User: The target is a glyoxalase from Microbacteriaceae: MGSMKSPVRLTDLSELFGELDGHLPDGQVLGSNWSDWPEVMRLLALSGWTGTWLSDGAPLEVGDIDEPDRRDASFTVHPIPTVRVNFFLSDEVLFDIDRRELVDQVALDAICEVVARLGASLRKPVTISYEGNFDDVFLRYEPSVDEFTIRAMPMH

The starting minibinder is: LAAVVREYRRIRDELPEPFRPELPRLFLKRLRAPPSEPLVAAFARLIRRSGVDLMPRLRELLAAVAAERGGGRFTDEEIARGFRE

The two are predicted to dock like this:
């Protein structure tokens, strides 16, 4: 696991998080599929971050993904206590964040750490897009070069 | 909230397999934040793409969410309780 300082400044994103309607931008691991979830679960369960299932508050465990009842569940990861990343079990590795929690650089760095670990572990790009619009990406992590890129102008 | 979650599950179970995982995501977003135009549009696209006429039931579901919380958000504990019962 490579720990790195986040290259993304909150000031670069501030215009994007103004009075926009959607509070919960969507995250996606590009090209992911169901077979990626065991590695995601292991990564998250061993991360040192608090991770719990929505349905019962149970900690994340590597074997949980094989249970049929978990396929329709979601779980929450807290890279720091004030920031949560909600994951949704599906054919792809999907999550969201709550932009109302991005109150400072520490919070943004925490999100970027989750994104980078996902991308690095799966060797797949990770994007965050405006809520409901997966094509309208504002943050992308590229694991091949360990870099983030941002888009300054949102699309309507 | 338990009754709202029960109806959500009925709607989810009527969706074809490729679309079924998407509904939980949108429903949980609606429980955690006030409705937004992008979220409402996402619900509509999901139902339209699925080919199943669930829009009237979806509208009733979303109205029931609003009636229980007005436009605020449910806590994680409230959501978990609703899913348990």
């Amino acid at each position: 696991m490579g720990s790195m300082k986040s290259p993304v400044r909150l000031t670069d994103l501030s215009e994007l998080f103004g009075e926009l309607d959607g509070h919960l931008p969507d995250g996606q691991v590009l090209g992911s599929n169901w077979s990626d979830w065991p590695e995601v679960m292991r990564l998250l369960a061993l991360s040192g971050w608090t991770g719990t299932w929505l349905s019962d508050g149970a900690p994340l465990e590597v074997g949980d993904i094989d249970e049929p009842d978990r396929r329709d569940a979601s779980f929450t990861v807290h890279p720091i206590p004030t920031v949560r990343v909600n994951f949704f079990l599906s054919d792809e590795v999907l999550f969201d964040i709550d932009r109302r929690e991005l109150v400072d650089q520490v919070a943004l760095d925490a999100i970027c750490e989750v994104v980078a670990r996902l991308g690095a572990s799966l060797r797949k790009p990770v994007t965050i897009s405006y809520e409901g619009n997966f094509d309208d990406v504002f943050l992308r992590y590229e694991p091949s070069v360990d870099e983030f890129t941002i888009r300054a102008m949102p699309m309507h | 909230l338990a009754a709202v979650v029960r109806e959500y599950r009925r709607i989810r179970d009527e969706l074809p397999e490729p679309f079924r995982p998407e509904l939980p995501r949108l429903f949980l977003k609606r429980l955690r934040a006030p409705p937004s135009e992008p979220l409402v549009a996402a619900f509509a696209r999901l139902i339209r793409r699925s080919g199943v006429d669930l829009m009237p039931r979806l509208r009733e579901l979303l109205a029931a969410v609003a009636a229980e919380r007005g436009g605020g958000r449910f806590t994680d504990e409230e959501i978990a309780r609703g899913f348990r019962e």

All structures and binding outcomes here come from computation, not experiment.

What happens in the first round, when binder Ala33 goes to Phe?

Expert: Ala33 sits in a loop against the target's His23 and Leu24. With Phe, predicted binding is far weaker, so the parent sequence stays. No reliable bound arrangement emerges, which suggests that a spot suited to a methyl group cannot take an aromatic ring.

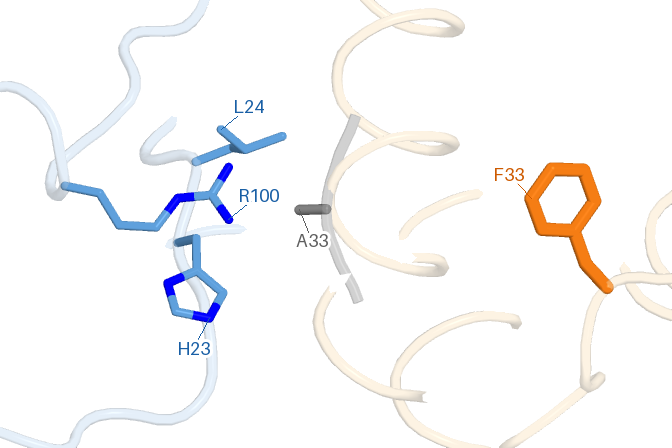
Ala33 to Phe is overlaid on the parent's pose, with the old side chain gray, the new one orange, and target His23, Leu24 and Arg100 blue. Only one of the repeated predictions is pictured each time, with dashes for its possible hydrogen bonds; the text counts only contacts that most of the models share.

User: What about binder Lys29 to Ile?

Expert: Lys29, in helix 2, forms salt bridges with target Asp26 and Asp96, hydrogen-bonds to the Leu24 backbone, and rests against Leu24, Asp96 and Glu131. The variant underperforms badly in silico and is dropped. It cannot be placed with confidence, probably because Ile offers this acidic patch neither a charge nor a side-chain hydrogen bond.

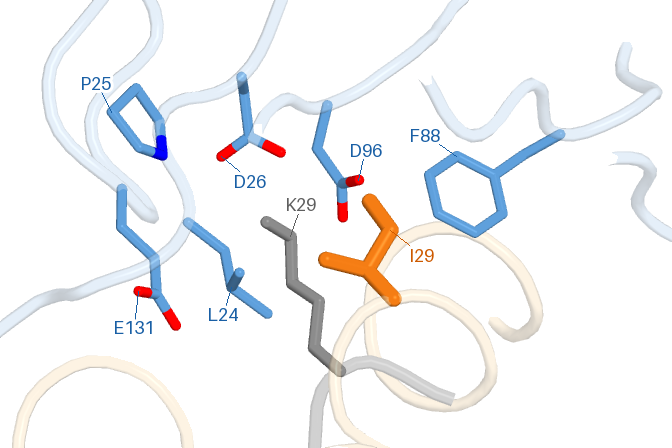
Lys29 to Ile is overlaid on the parent's pose near target Leu24, Asp26, Asp96 and Glu131.

User: And binder Asp76 to Glu?

Expert: Asp76, in helix 5, makes a salt bridge with target Arg84. Predicted binding is about the same, so Asp stays. Glu keeps the bridge and also leans on Arg84, while binder Ala33 loses touch with target His23. Either acid seems to serve.

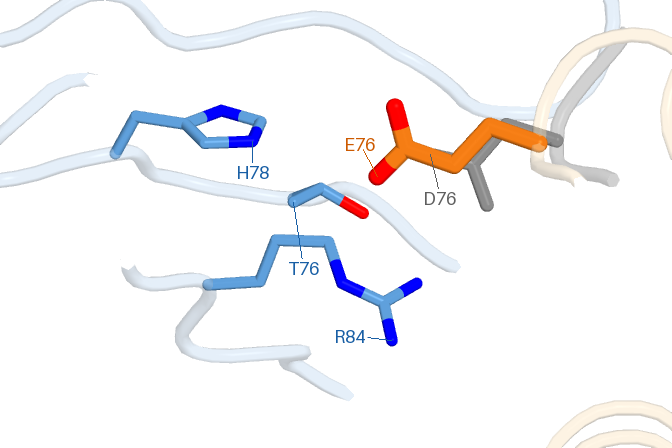
Asp76 to Glu appears with target Thr76, His78 and Arg84.

User: How does binder Arg32 to Lys fare?

Expert: Arg32, in helix 2, touches target Leu24 and Asn86, pairs with Asp96, and hydrogen-bonds through its own backbone to Arg100. The variant is predicted to bind far more weakly and is set aside. No dependable pose is found, so positive charge alone appears insufficient. Arginine's longer reach or flat guanidinium group may matter.

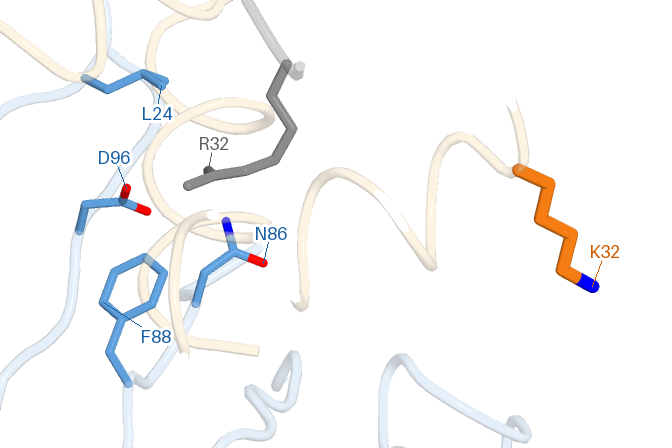
Arg32 to Lys is overlaid on the parent's pose beside target Leu24, Asn86, Phe88 and Asp96.

User: What does binder Ser36 to Arg do?

Expert: This loop serine only grazes target Gly22 and Glu131. Predicted binding is essentially unchanged, and Ser remains. Arg hydrogen-bonds to target His23 and the backbones of Glu19 and Asp21, and lies against Gly22 and His23. It also approaches target Arg99, whose like charge may cancel those gains.

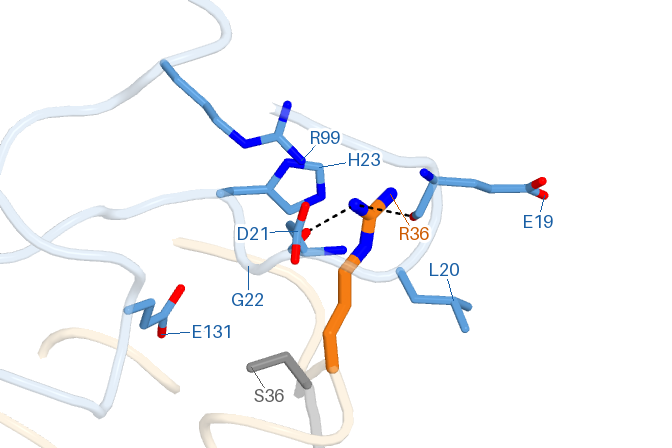
Ser36 to Arg is shown with target Glu19, Asp21, Gly22, His23 and Arg99.

User: What about binder Val40 to Arg?

Expert: Val40, in helix 3, has no lasting contact with the target. The modelled interface improves, and this variant becomes the parent sequence. Arg40 has no lasting contact either, but binder Lys29 gains a salt bridge to target Glu131, binder Pro34 takes over from Ala33 against target His23, and binder Ala80 forms a backbone-to-backbone hydrogen bond with target Leu54. The benefit is probably indirect.

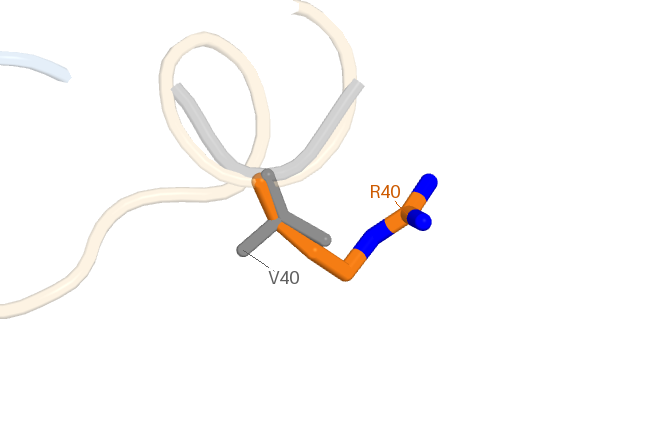
Val40 to Arg is shown with no target residue near enough to draw.

User: And binder Arg32 to Ile?

Expert: Arg32 still contacts target Leu24, Asn86, Asp96 and Arg100. Predicted binding is much weaker, so Arg stays. Ile keeps the Leu24 contact and the backbone bond to Arg100 but loses Asn86 and Asp96. The new bonds from binder Lys29 and Ala80 also vanish, as does binder Asp76's contact with target Leu54. A short, branched hydrocarbon seems ill suited to this largely polar site.

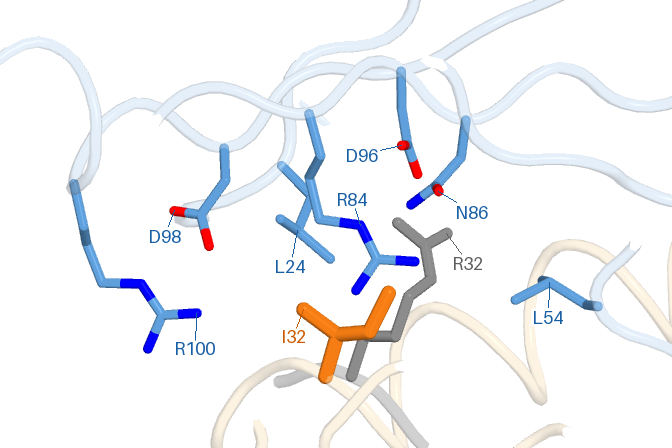
Arg32 to Ile appears among target Leu24, Asn86, Asp96 and Arg100.

User: What happens with binder Asp76 to Tyr?

Expert: Asp76 now touches target Leu54 besides pairing with Arg84. The replacement underperforms in silico and is not kept. Tyr lies against target Leu54, Thr76, Arg84 and Asn86, and binder Phe83 reaches target Leu54. However, the salt bridge goes, binder Arg32 leaves target Asn86, and binder Ala80 loses target Leu54 and Asp56. The added packing apparently cannot repay these losses.

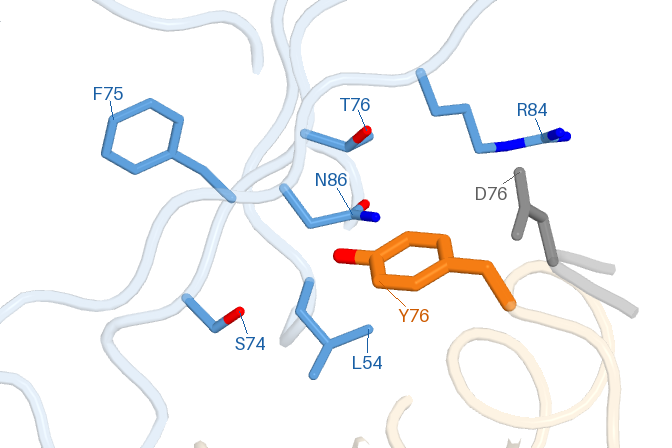
Asp76 to Tyr is shown with the parent overlaid on the new pose, near target Leu54, Thr76, Arg84 and Asn86.

User: How about binder Arg84 to Val?

Expert: The binder's own Arg84, in helix 5, rests against target Asp56. The modelled interface deteriorates, so Arg is retained. Val still touches Asp56, but binder Arg12 loses its salt bridge to target Asp72, and binder Ala80 its bond to target Leu54. Removing a positive charge near these acids may shift how the binder sits.

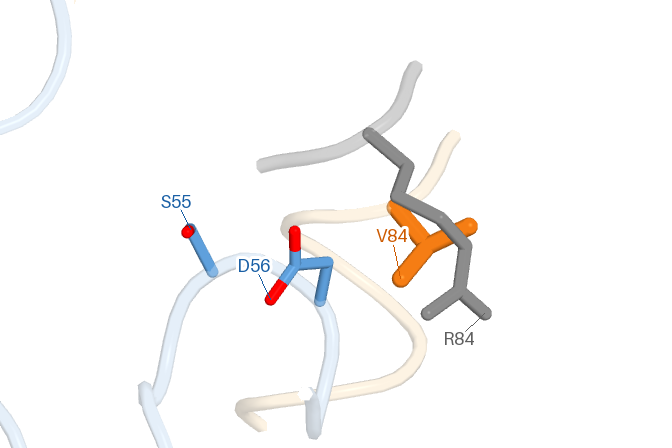
Binder Arg84 to Val appears beside target Ser55 and Asp56.

User: What does binder Ala33 to Trp do?

Expert: In this parent sequence, Ala33 touches target Leu24. The variant is predicted to bind far more weakly and is discarded. It has no trustworthy placement on the target, and as with Phe, bulk is the likely cause.

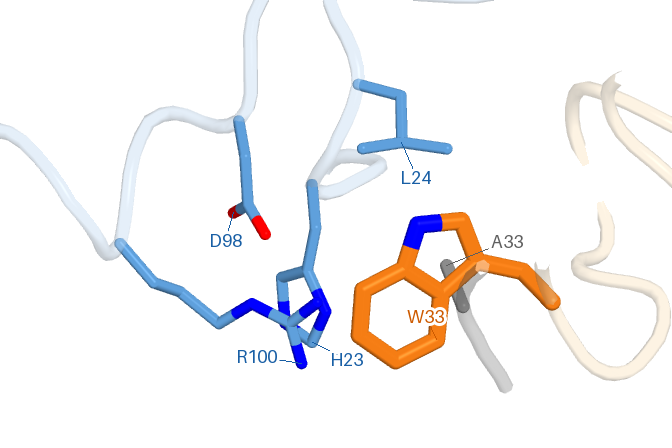
Ala33 to Trp is shown with target His23, Leu24, Asp98 and Arg100.

User: And binder Pro24 to Phe?

Expert: Pro24, in helix 2, lies against target Asp72. Predicted binding is stronger, and Phe24 joins Arg40 in the parent sequence. The ring covers target Ala73 as well as Asp72, which may explain the gain, and removing proline could also steady the helix. This comes despite binder Arg32 losing target Leu24 and Asp96, and binder Asp76 losing target Leu54.

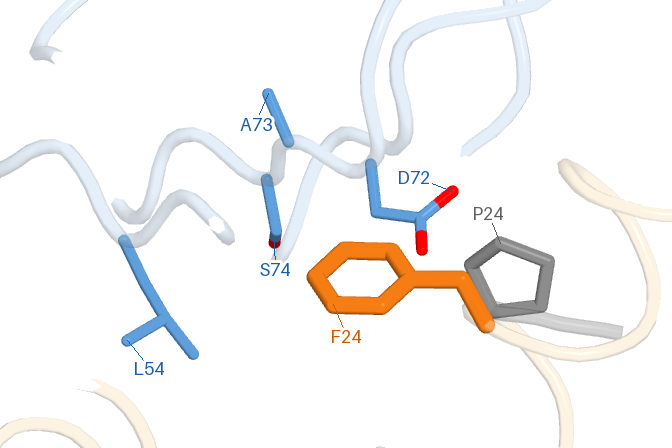
Pro24 to Phe appears with target Leu54, Asp72, Ala73 and Ser74.

User: How does binder Pro21 to Ser fare?

Expert: Pro21, in helix 2, only brushes target Leu89 and Ser90. The variant performs about equally in silico, so Pro stays. Ser skims the same residues and Asp72, suggesting that neither side chain contributes much.

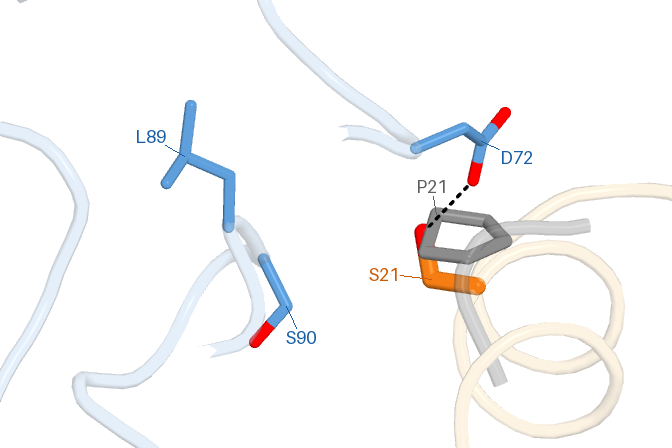
Pro21 to Ser is shown near target Asp72, Leu89 and Ser90.

User: What about binder Glu14 to Ala?

Expert: Glu14, in helix 1, makes no persistent target contact. Predicted binding hardly moves, and the parent sequence stands. Ala makes none either, as expected of a position outside the interface.

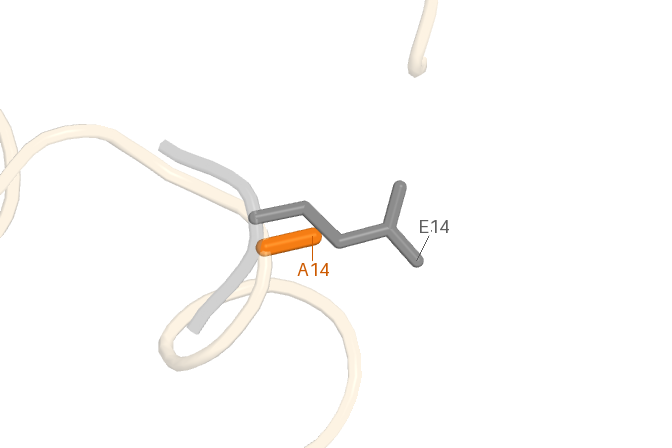
Glu14 to Ala is shown with no target residue within drawing range.

User: And binder Ala64 to Arg?

Expert: Ala64, in helix 4, has no regular partner on the target. The modelled interface holds level, and the replacement is not adopted. Arg finds no partner either, and a new contact between binder Phe83 and target Leu54 seems to add little.

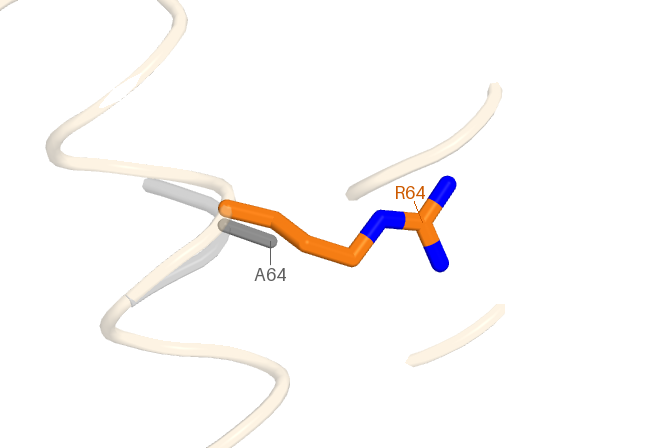
Ala64 to Arg appears without any nearby target residue.

User: What happens with binder Lys29 to Arg?

Expert: Lys29 now bridges to target Asp26, Asp96 and Glu131, touches Leu24 and Glu131, and hydrogen-bonds to the Leu24 backbone. The modelled interface deteriorates sharply, so Lys stays. Arg keeps the packing and the aspartate bridges but loses the backbone bond and the Glu131 bridge. Lysine's compact ammonium group probably fits among these partners as the broader guanidinium cannot.

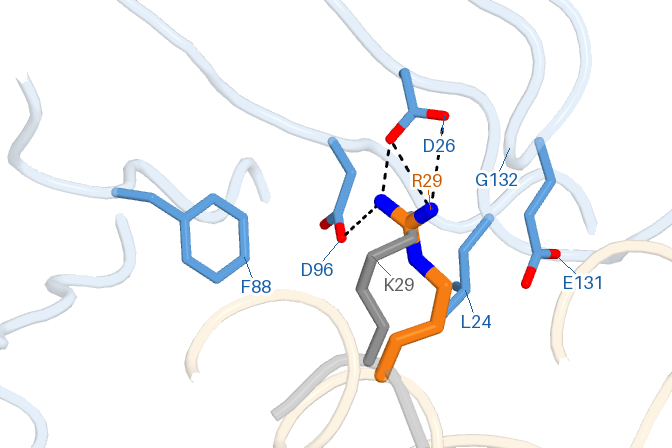
Lys29 to Arg is shown among target Leu24, Asp26, Asp96 and Glu131.

User: How about binder Arg32 to Met?

Expert: Here Arg32 touches target Asn86, bonds through its backbone to Arg100, and lies near the like charge of target Arg84. Predicted binding is far weaker with Met, which is dropped. Met keeps the backbone bond and rests on target Arg84 but loses Asn86. Together with Lys and Ile, this suggests a need for arginine's particular shape and polar tip, though the contacts do not fully explain so large a loss.

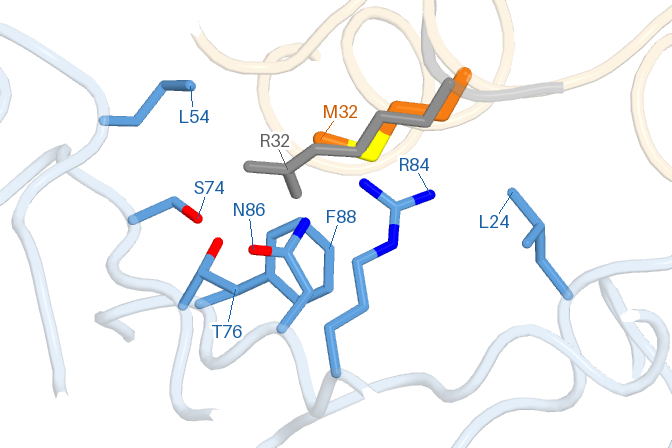
Arg32 to Met appears with target Leu24, Leu54, Arg84, Asn86 and Phe88.

User: What does binder Ala33 to Trp do with Phe24 present?

Expert: Ala33 still sits against target Leu24. The variant underperforms severely in silico, and Ala remains. This time Trp is placed against target Leu24, Asp98 and Arg100, and binder Pro21 meets target Ser90. Yet binder Arg32 loses its backbone bond to target Arg100, and binder Pro34 leaves target His23. The large ring probably displaces its neighbours.

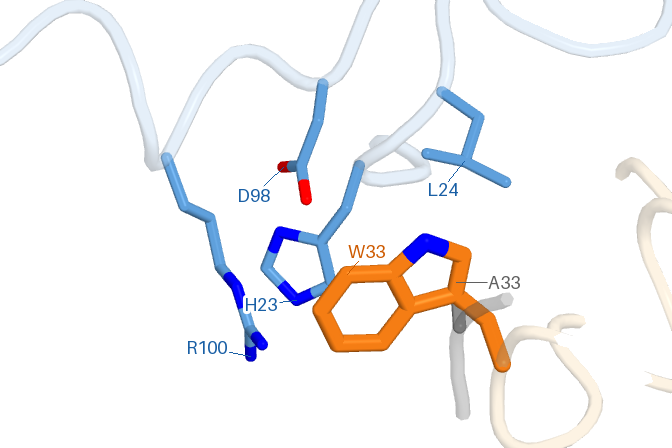
Ala33 to Trp is shown beside target His23, Leu24, Asp98 and Arg100.

User: And binder Lys29 to Tyr?

Expert: Lys29 engages target Leu24, Asp26, Asp96 and Glu131 as before. The variant is predicted to bind much more weakly and is not kept. No convincing complex emerges, presumably because a bulky, neutral ring cannot stand in for a positive charge among these acids.

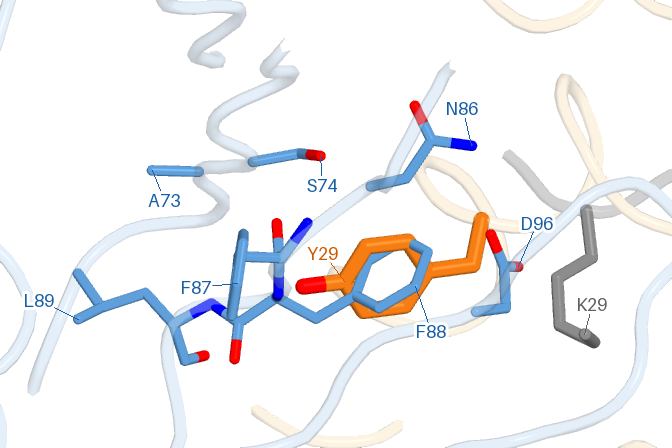
Lys29 to Tyr is overlaid on the parent's pose near target Asn86, Phe88 and Asp96.

User: Which design comes out best, and what does this target want?

Expert: The best carries Val40 to Arg and Pro24 to Phe. It is predicted to bind far more tightly than the start, with a confidently modelled interface.

Its sequence is: LAAVVREYRRIRDELPEPFRPELFRLFLKRLRAPPSEPLRAAFARLIRRSGVDLMPRLRELLAAVAAERGGGRFTDEEIARGFRE

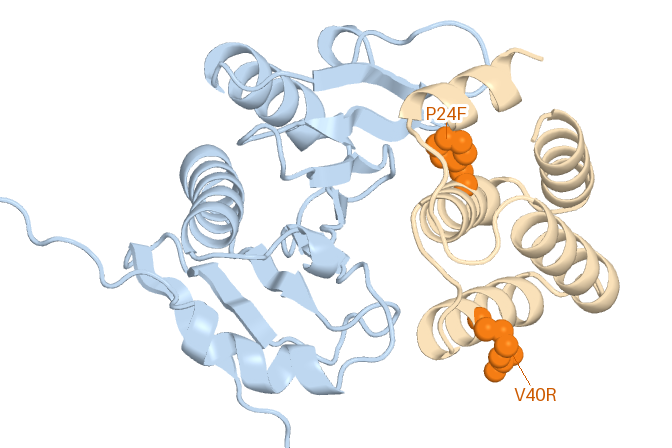
The whole final complex shows the target in pale blue and the binder in pale orange, with the side chains changed by Pro24 to Phe and Val40 to Arg as orange spheres.

The predictions favor an interface built on the binder's helix 2 and the following loop. They call for Lys29 among target Asp26, Asp96 and Glu131, Arg32 beside target Asn86 and Arg100, and a small Ala33 against target Leu24. They prefer Phe to Pro at binder position 24, over target Asp72 and Ala73, and Arg to Val at binder position 40, apparently for indirect reasons.

Around this core, they favor an acid at binder position 76 facing target Arg84, and Arg over Val at binder position 84. Binder Arg25 and Leu28 cover target Phe88, and binder Arg9, Arg12 and Arg73 pair with target acids, though no round tests these positions.

The predictions argue against aromatic bulk at binder position 33, uncharged replacements at 29, 32 or 76, and even swaps between Lys and Arg at 29 and 32, where shape seems to matter along with charge.